Recognition of a heme-binding protein by a helical minibinder

An arginine projects from a helix of the target, a heme-binding protein from Gammaproteobacteria, and meets a pair of glutamates on a 65-residue minibinder. All structures and binding effects described here are computational predictions, with no experimental measurement behind them.

Target sequence: MITLKDAQKIVEGCLKKAREENMNPITIAVLDTRGVLVSSAMEDNSALIRPDIAFAKAWGCVGIGFSSRTMRDLYGAQPEQTHFFNAARAISGNKIAPSPGGIMIKKGDDVIGSVGVSGDLPDRDEICAIAGVEAAGLSYQI

Starting binder: GSELYDEIMAALRDAGAEYRRTGDVFEYIAAVSRVELRAERTLSPEDQERFDAAQREQNEEQFNV

Computed backbone of the complex, before any changes:
Amino acid sequence: MITLKDAQKIVEGCLKKAREENMNPITIAVLDTRGVLVSSAMEDNSALIRPDIAFAKAWGCVGIGFSSRTMRDLYGAQPEQTHFFNAARAISGNKIAPSPGGIMIKKGDDVIGSVGVSGDLPDRDEICAIAGVEAAGLSYQI
Amino acid sequence: GSELYDEIMAALRDAGAEYRRTGDVFEYIAAVSRVELRAERTLSPEDQERFDAAQREQNEEQFNV
């Protein structure tokens, strides 16, 4: 499982990347493989809903096994999958968000947790999440 | 703009209007994600930049209270 030390490095890397790219204010959530929040940060003026969105982007990575980009692609592109993802959203208690910005954190071949970012356009949120994981010296899976 | 661009922008606005009516943020995210996929697959680079700007503005309006 991801350690607190590595989770904090990811959060710091995301914050640095967001300011380098002049992103709208973001919220970051780093979860372990149990889907438990390990570390988070909310930039000043990040909107009230952003922590819930960031958490949901990350939770689906470990709770369902798909990045939030893959959930977008499946949910939006394949109508027969809409029923499954609507049921999974309800069963999980709204812990999935089908929008880029949530990725798995890897060490070697093992998924050790996930990170979710919300605040700007979804593709920018995802770039920020990737930068954070890489700043911690870890790999990711989308 | 083009008829395609106008259709995509109308869909983005419709998602925003539905969110204002229901308050269901996860349905809004899902609806916008479908529009975003269509935009990525069909819009010119210039129209994609216009769409991105509009999406960013709409999300700020919907979520900043």
């Amino acid at each position: 499982m991801i350690t607190l030390k590595d989770a904090q490095k990811i959060v710091e890397g995301c914050l640095k990347k967001a300011r380098e790219e002049n992103m709208n204010p973001i919220t970051i959530a780093v979860l372990d493989t149990r889907g438990v929040l390990v570390s988070s940060a909310m930039e000043d003026n990040s909107a009230l809903i952003r922590p819930d969105i960031a958490f949901a982007k990350a939770w689906g990575c470990v709770g369902i096994g798909f990045s939030s980009r893959t959930m977008r692609d499946l949910y939006g592109a394949q109508p027969e999958q809409t029923h499954f993802f609507n049921a999974a959203r309800a069963i999980s208690g709204n812990k999935i968000a089908p929008s880029p910005g949530g990725i798995m954190i890897k060490k070697g071949d093992d998924v050790i947790g996930s990170v979710g970012v919300s605040g700007d356009l979804p593709d920018r949120d995802e770039i920020c999440a990737i930068a954070g994981v890489e700043a911690a010296g870890l790999s990711y899976q989308i | 703009g083009s008829e395609l661009y106008d259709e995509i922008m109308a869909a983005l606005r419709d998602a925003g209007a539905e969110y204002r009516r229901t308050g269901d943020v996860f349905e809004y995210i899902a609806a916008v994600s479908r529009v975003e996929l269509r935009a990525e697959r069909t819009l010119s680079p210039e129209d994609q930049e216009r769409f991105d700007a509009a999406q960013r503005e709409q999300n700020e309006e919907q979520f900043n209270v």

That arginine is the target's R72, and its partners are E36 and E40 on the binder's second helix. Earlier in the same helix, F26 lies against the target's A56, R89, N94 and I96. The third helix runs past the target's L121 and places F63 against the target's I49, R50 and I53. Each trial makes one substitution in the best design so far and is compared with that design.

1. With F26->M, the modelled interface deteriorates sharply. Methionine still reaches the target's R89 and N94 but leaves A56 and I96, and the binder shifts. Its N64 gains hydrogen bonds to the target's R50, while its A30 comes away from the target's Y75. A flexible chain probably cannot fill the space that a broad, rigid ring occupies.

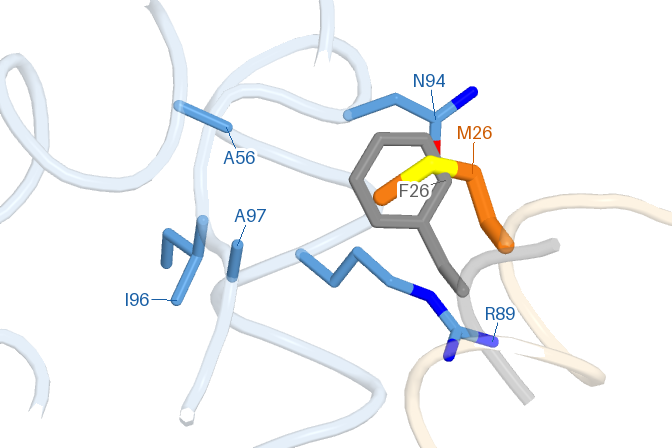
F26->M near the target's A56, R89, N94 and I96, with the old side chain in gray, the new one in orange and target residues in blue. These views use one predicted model apiece and draw its polar contacts as dashes; the description keeps to bonds found in a majority of the models.

2. The predicted effect of F63->L is negative. Phenylalanine, near the end of the third helix, rests on the target's I49, R50 and I53, whereas leucine finds no lasting contact. The smaller side chain seems unable to cover this largely nonpolar patch.

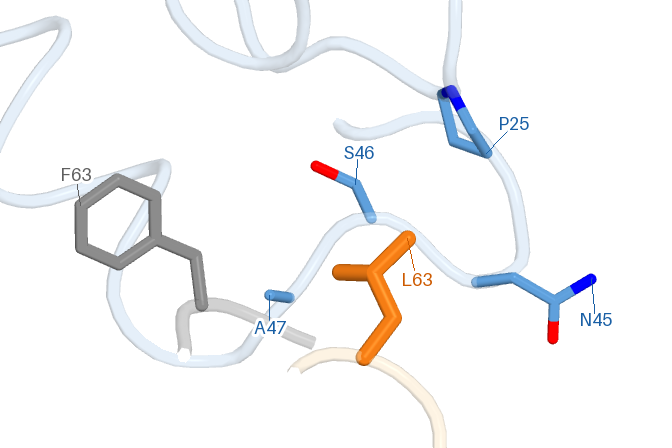
F63->L near the target's P25, N45 and A47, with the old binder laid onto the new pose.

3. R41->A, in the second helix, is expected to reduce affinity. Neither side chain makes a steady contact with the target, and the one addition is packing between the binder's E60 and the target's N24. The contacts do not explain the result.

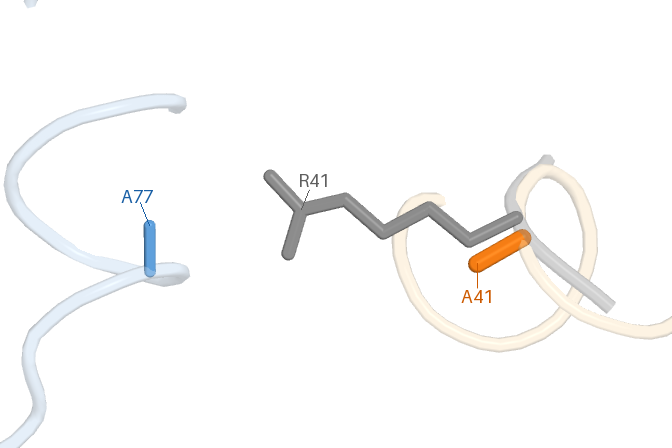
R41->A near the target's A77.

4. E40->F comes out far behind in the prediction. The glutamate forms a salt bridge with the target's R72, although it also lies near the like-charged D123. With phenylalanine, the binder cannot be placed reliably, so its contacts are unknown. Losing the charge pair and bringing a bulky hydrophobe to a charged surface may both contribute.

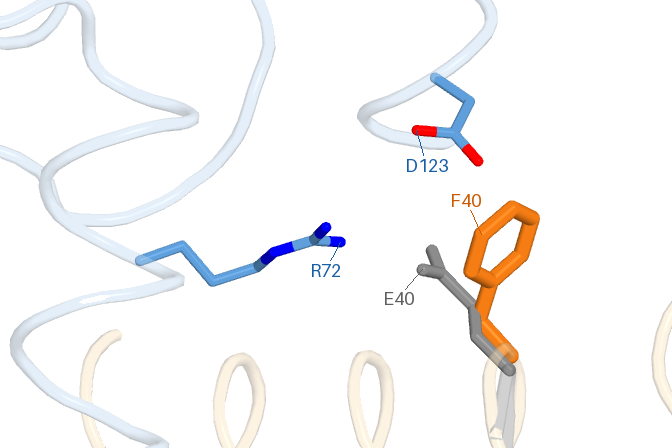
E40->F near the target's R72 and D123, with the variant laid onto the earlier design's pose.

5. After F26->L, predicted binding is greatly reduced. Like methionine, leucine keeps the target's R89 and N94 and gives up A56 and I96. The pose moves again, with new backbone hydrogen bonds from the binder's tail but no packing of its I29 on the target's P98 or its S33 on R72. Hydrophobicity alone appears insufficient at position 26.

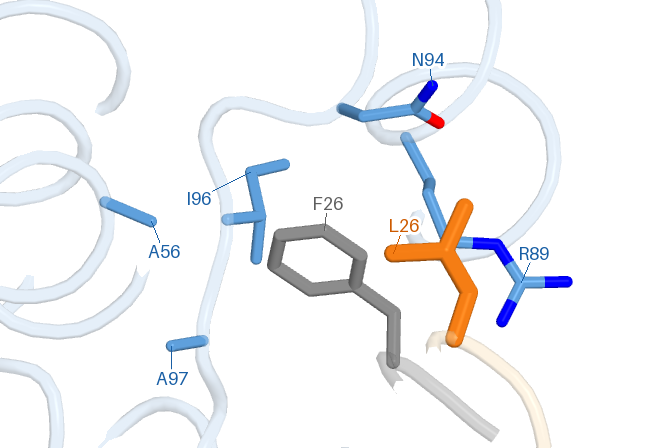
F26->L among the target's A56, R89, N94, I96 and A97.

6. With Q48->R, the modelled interface improves. The glutamine, in the third helix, has no regular partner on the target, but arginine forms a salt bridge with D123. This acidic target residue now lies near the binder's E36, so a long, positively charged side chain plausibly both adds an attraction and offsets local repulsion. R48 is carried forward in the best design so far.

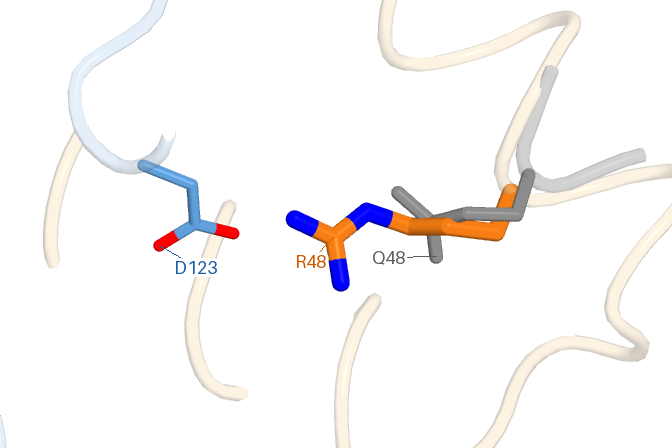
Q48->R beside the target's D123.

7. F63->I has a negative predicted effect. Isoleucine only grazes the target's I49, R50 and I53, on which the ring rests. The binder shifts, and although its R56 gains hydrogen bonds to the target's N22 and N24, its E40 loses the salt bridge to R72. A compact, branched side chain seems to lack the reach needed here.

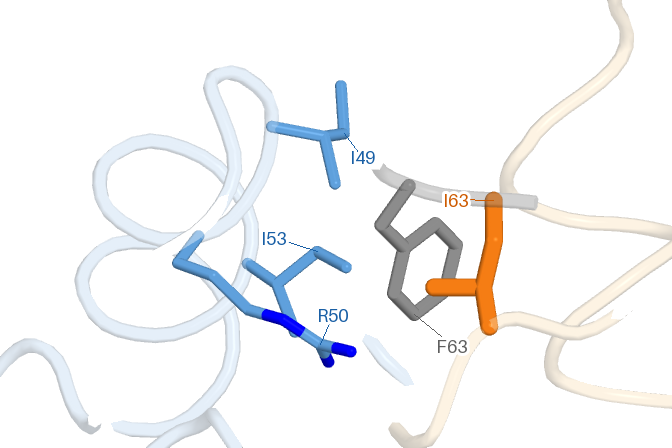
F63->I near the target's I49, R50 and I53, with the old binder laid onto the new pose.

8. N59->K is expected to reduce affinity greatly. The asparagine, in the third helix, just brushes the target's R50, while lysine has no steady contact. Farther off, the binder's E36 loses its salt bridge to the target's R72 and its L37 leaves G76. A positive charge near R50 may be unwelcome, but so faint an original contact leaves the cause uncertain.

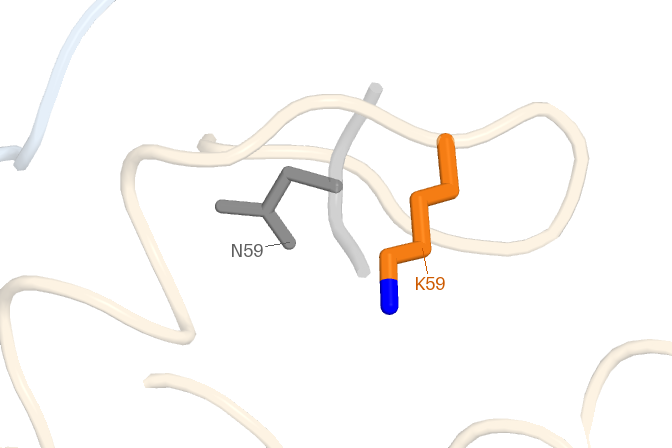
N59->K, with the old binder laid onto the new pose and no target residue close enough to be drawn.

9. Predicted binding is essentially unchanged by E36->D. The shorter acid keeps the salt bridge to the target's R72 and is no longer close to D123, while the binder's E40 gains a salt bridge to the target's R69. These changes look favorable but bring no clear advantage, and E36 stays.

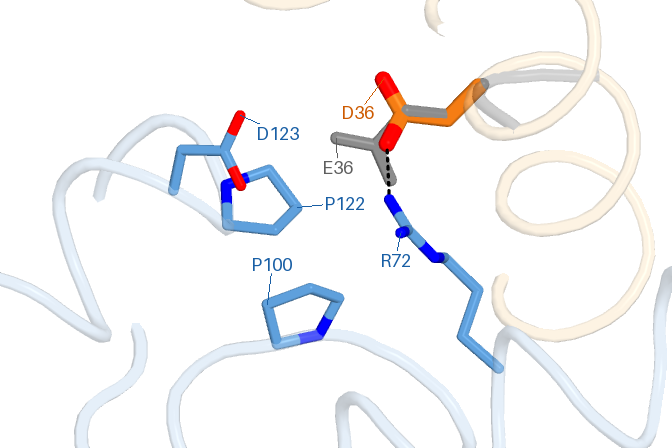
E36->D among the target's R72, P100, P122 and D123.

10. For A30->G, the predicted effect is strongly negative. The alanine's methyl group sits against the target's Y75, and the glycine variant has no reliably modelled position on the target. Glycine removes that nonpolar contact and also tends to destabilize helices, either of which could matter in the middle of the binding face.

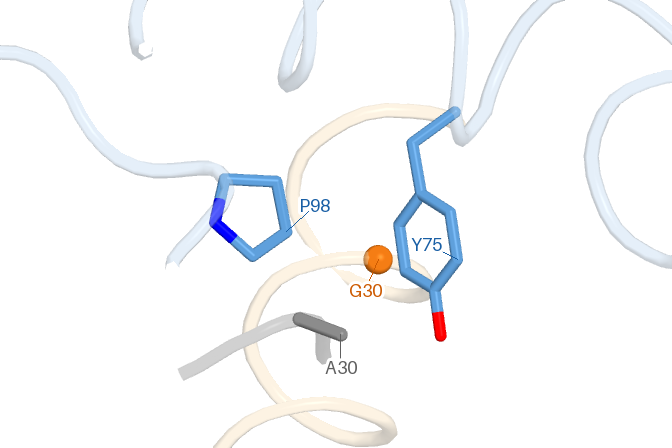
A30->G near the target's Y75 and P98.

11. I29->L comes out behind in the prediction. Both isomers pack from the second helix onto the target's I53. Elsewhere, the binder's F63 loses touch with I53 and its L37 gains the target's A77. The contacts offer no clear cause, though moving the side chain's branch point outward may spoil the fit.

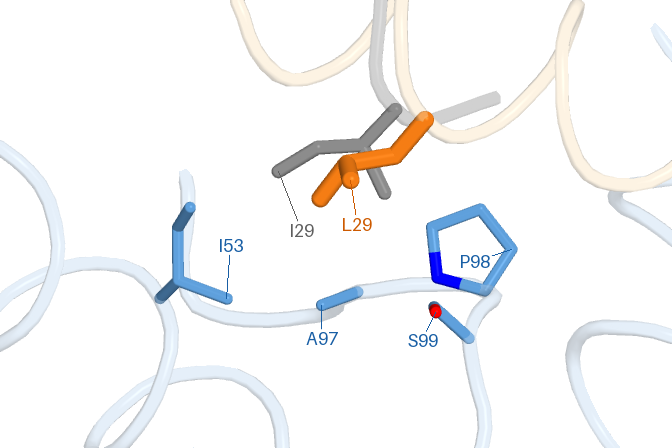
I29->L among the target's I53, A97, P98 and S99.

12. When F63->L is tried in the design carrying R48, the modelled interface deteriorates. Leucine leaves the target's I49, R50 and I53 and makes only glancing contact with A47 and L48. The binder's E40 also loses its salt bridge to the target's R72. The agreement with trials 2 and 7 suggests that the ring helps seat the whole binder.

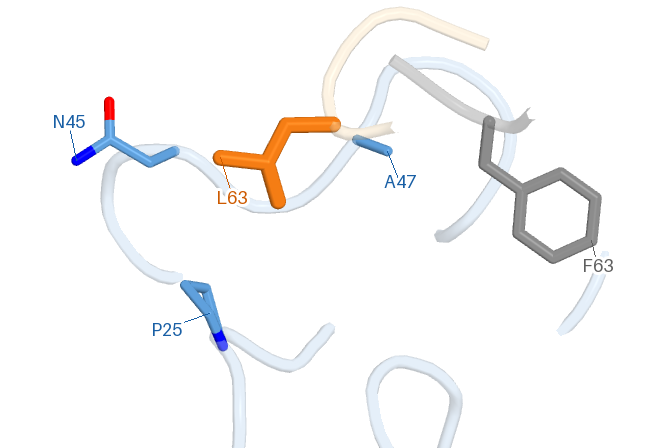
F63->L near the target's P25, N45 and A47, with the old binder laid onto the new pose.

13. E36->S comes out about level in the prediction. Serine makes no sustained target contact, giving up both the salt bridge to R72 and the unfavorable approach to D123. These effects may cancel, and new packing, such as the binder's A30 on the target's F85, may also compensate. The charge at position 36 appears dispensable in this design, though the substitution is not adopted.

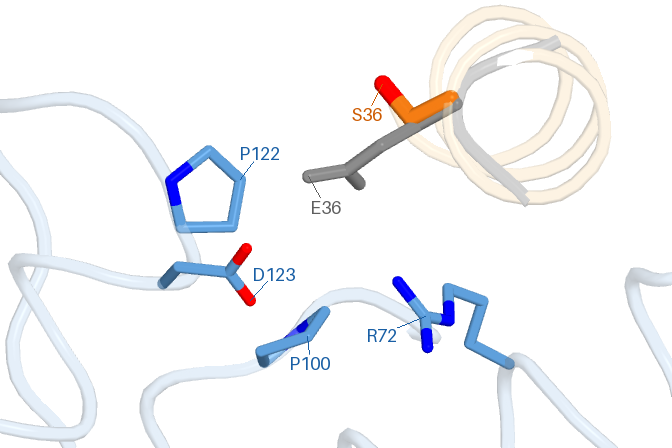
E36->S among the target's R72, P100, P122 and D123.

14. L37->Y is expected to enhance affinity. Leucine, on the second helix, touches the target's R72 and G76, and tyrosine extends the contact to D73 and A77. Glycine and alanine leave an open stretch of helix surface, which probably suits a flat ring. The binder's R34 now packs on the target's Y75 and hydrogen-bonds to T82, and its E40 gains a salt bridge to R69, although its F63 loses R50 and I53. Y37 joins R48 in the best design so far.

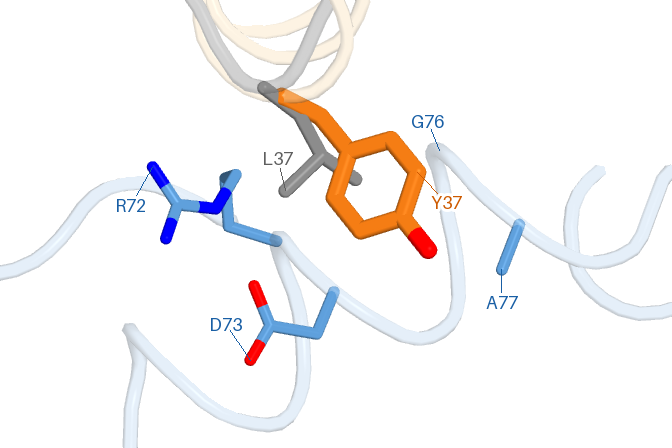
L37->Y against the target's R72, D73, G76 and A77.

15. With E36->Y, predicted binding is much reduced. Glutamate pairs with the target's R72 and here also packs on P122, whereas tyrosine scarcely meets R72 and L121. The binder's F26 also loses the target's D52 and A56. Since serine is tolerated in the earlier design, the ring's bulk is a likelier cause than the missing charge.

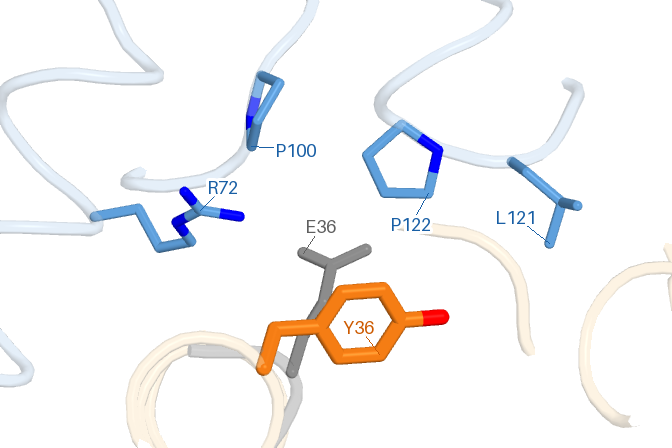
E36->Y among the target's R72, P100, L121 and P122.

16. S33->N causes the modelled interface to deteriorate greatly. Both residues hydrogen-bond from the second helix to the backbone of the target's P98, and asparagine adds packing on R72 and S99. However, the binder's F26 loses the target's D52 and N94, and its E27 stops packing on R89. The larger side chain may wedge the helix away from these neighboring contacts.

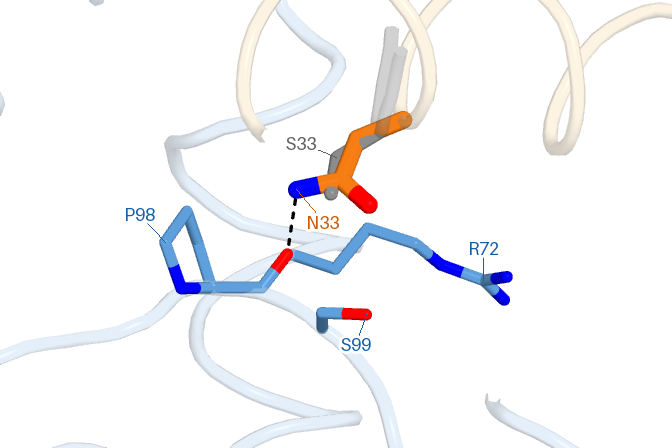
S33->N among the target's R72, P98 and S99.

17. F26->L, now in the design with Y37 and R48, has a negative predicted effect. Leucine retains the target's R89 and N94 and picks up A97, but loses D52 and A56. The binder's A30 leaves the target's Y75, and its Y37 leaves R72. The penalty is smaller than in trial 5, yet every replacement tried at position 26 loses the target's A56, which suggests that the ring's reach matters.

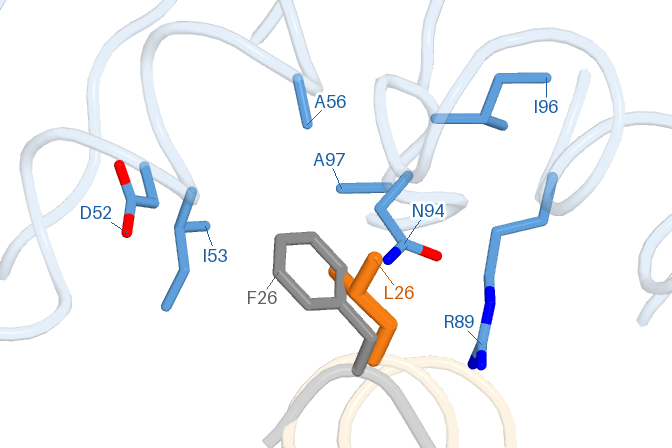
F26->L among the target's D52, A56, R89, N94 and A97.

18. Predicted binding is reduced by R56->V. Valine keeps the third helix in contact with the target's L121 but cannot form arginine's salt bridge to D120. That pairing appears to be worth more than relief from the nearby positive charge of the target's R124. Valine's lower helix propensity may add to the cost.

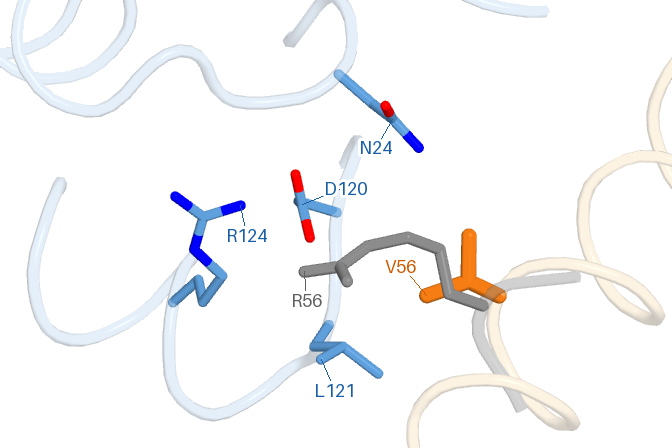
R56->V among the target's N24, D120, L121 and R124.

19. The predicted effect of I29->V is neutral. Valine packs on the target's I53 just as isoleucine does. Both branch at the beta carbon, unlike the leucine of trial 11, so shape near the backbone may matter more than length. I29 is retained.

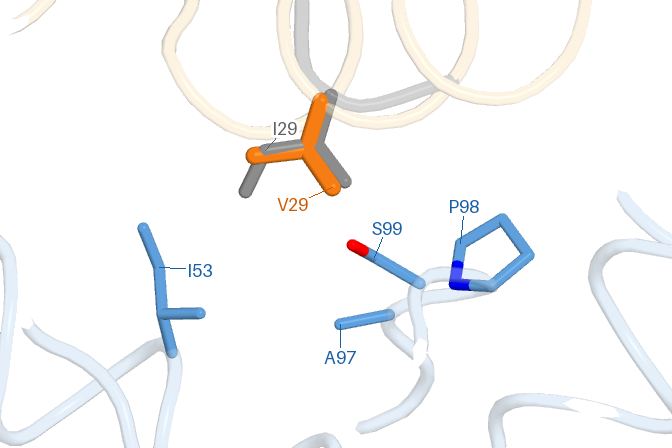
I29->V among the target's I53, A97, P98 and S99.

The best design overall is that of trial 14, which carries Q48->R and L37->Y. Its interface is modelled with confidence, and it comes out far ahead of the starting binder in the prediction.

Final binder: GSELYDEIMAALRDAGAEYRRTGDVFEYIAAVSRVEYRAERTLSPEDRERFDAAQREQNEEQFNV

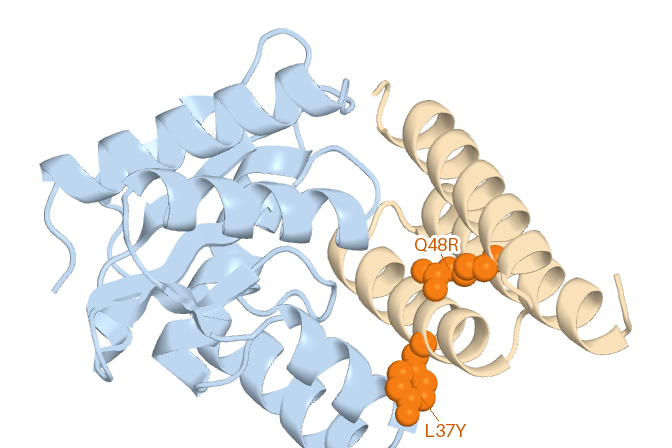
The whole final complex, with the target in pale blue, the binder in pale orange and the side chains that differ from the start, Y37 and R48, as orange spheres.

On this target, the predictions favor aromatic rings at three binder positions: phenylalanine at 26, reaching the target's A56 beside R89 and N94; tyrosine at 37, lying over G76 and A77; and phenylalanine at 63, against I49. Every aliphatic alternative tried at these positions fares less well. Between the first two rings, the binder's second helix is best served by compact side chains: isoleucine or valine at 29 on the target's I53, alanine at 30 against Y75, and serine at 33 bonding to the backbone of P98.

The predictions also favor complementary charges, with binder glutamate 40 facing the target's R69 and R72, and binder arginines 48 and 56 facing D123 and D120. Binder position 36 tolerates an acid or a small polar residue. The choices to avoid in the binder are bulky rings at 36 and 40, leucine at 29, glycine at 30, asparagine at 33 and valine at 56. R41 and N59 are also best kept, since alanine and lysine respectively reduce predicted binding even though the original residues have little or no direct contact with the target.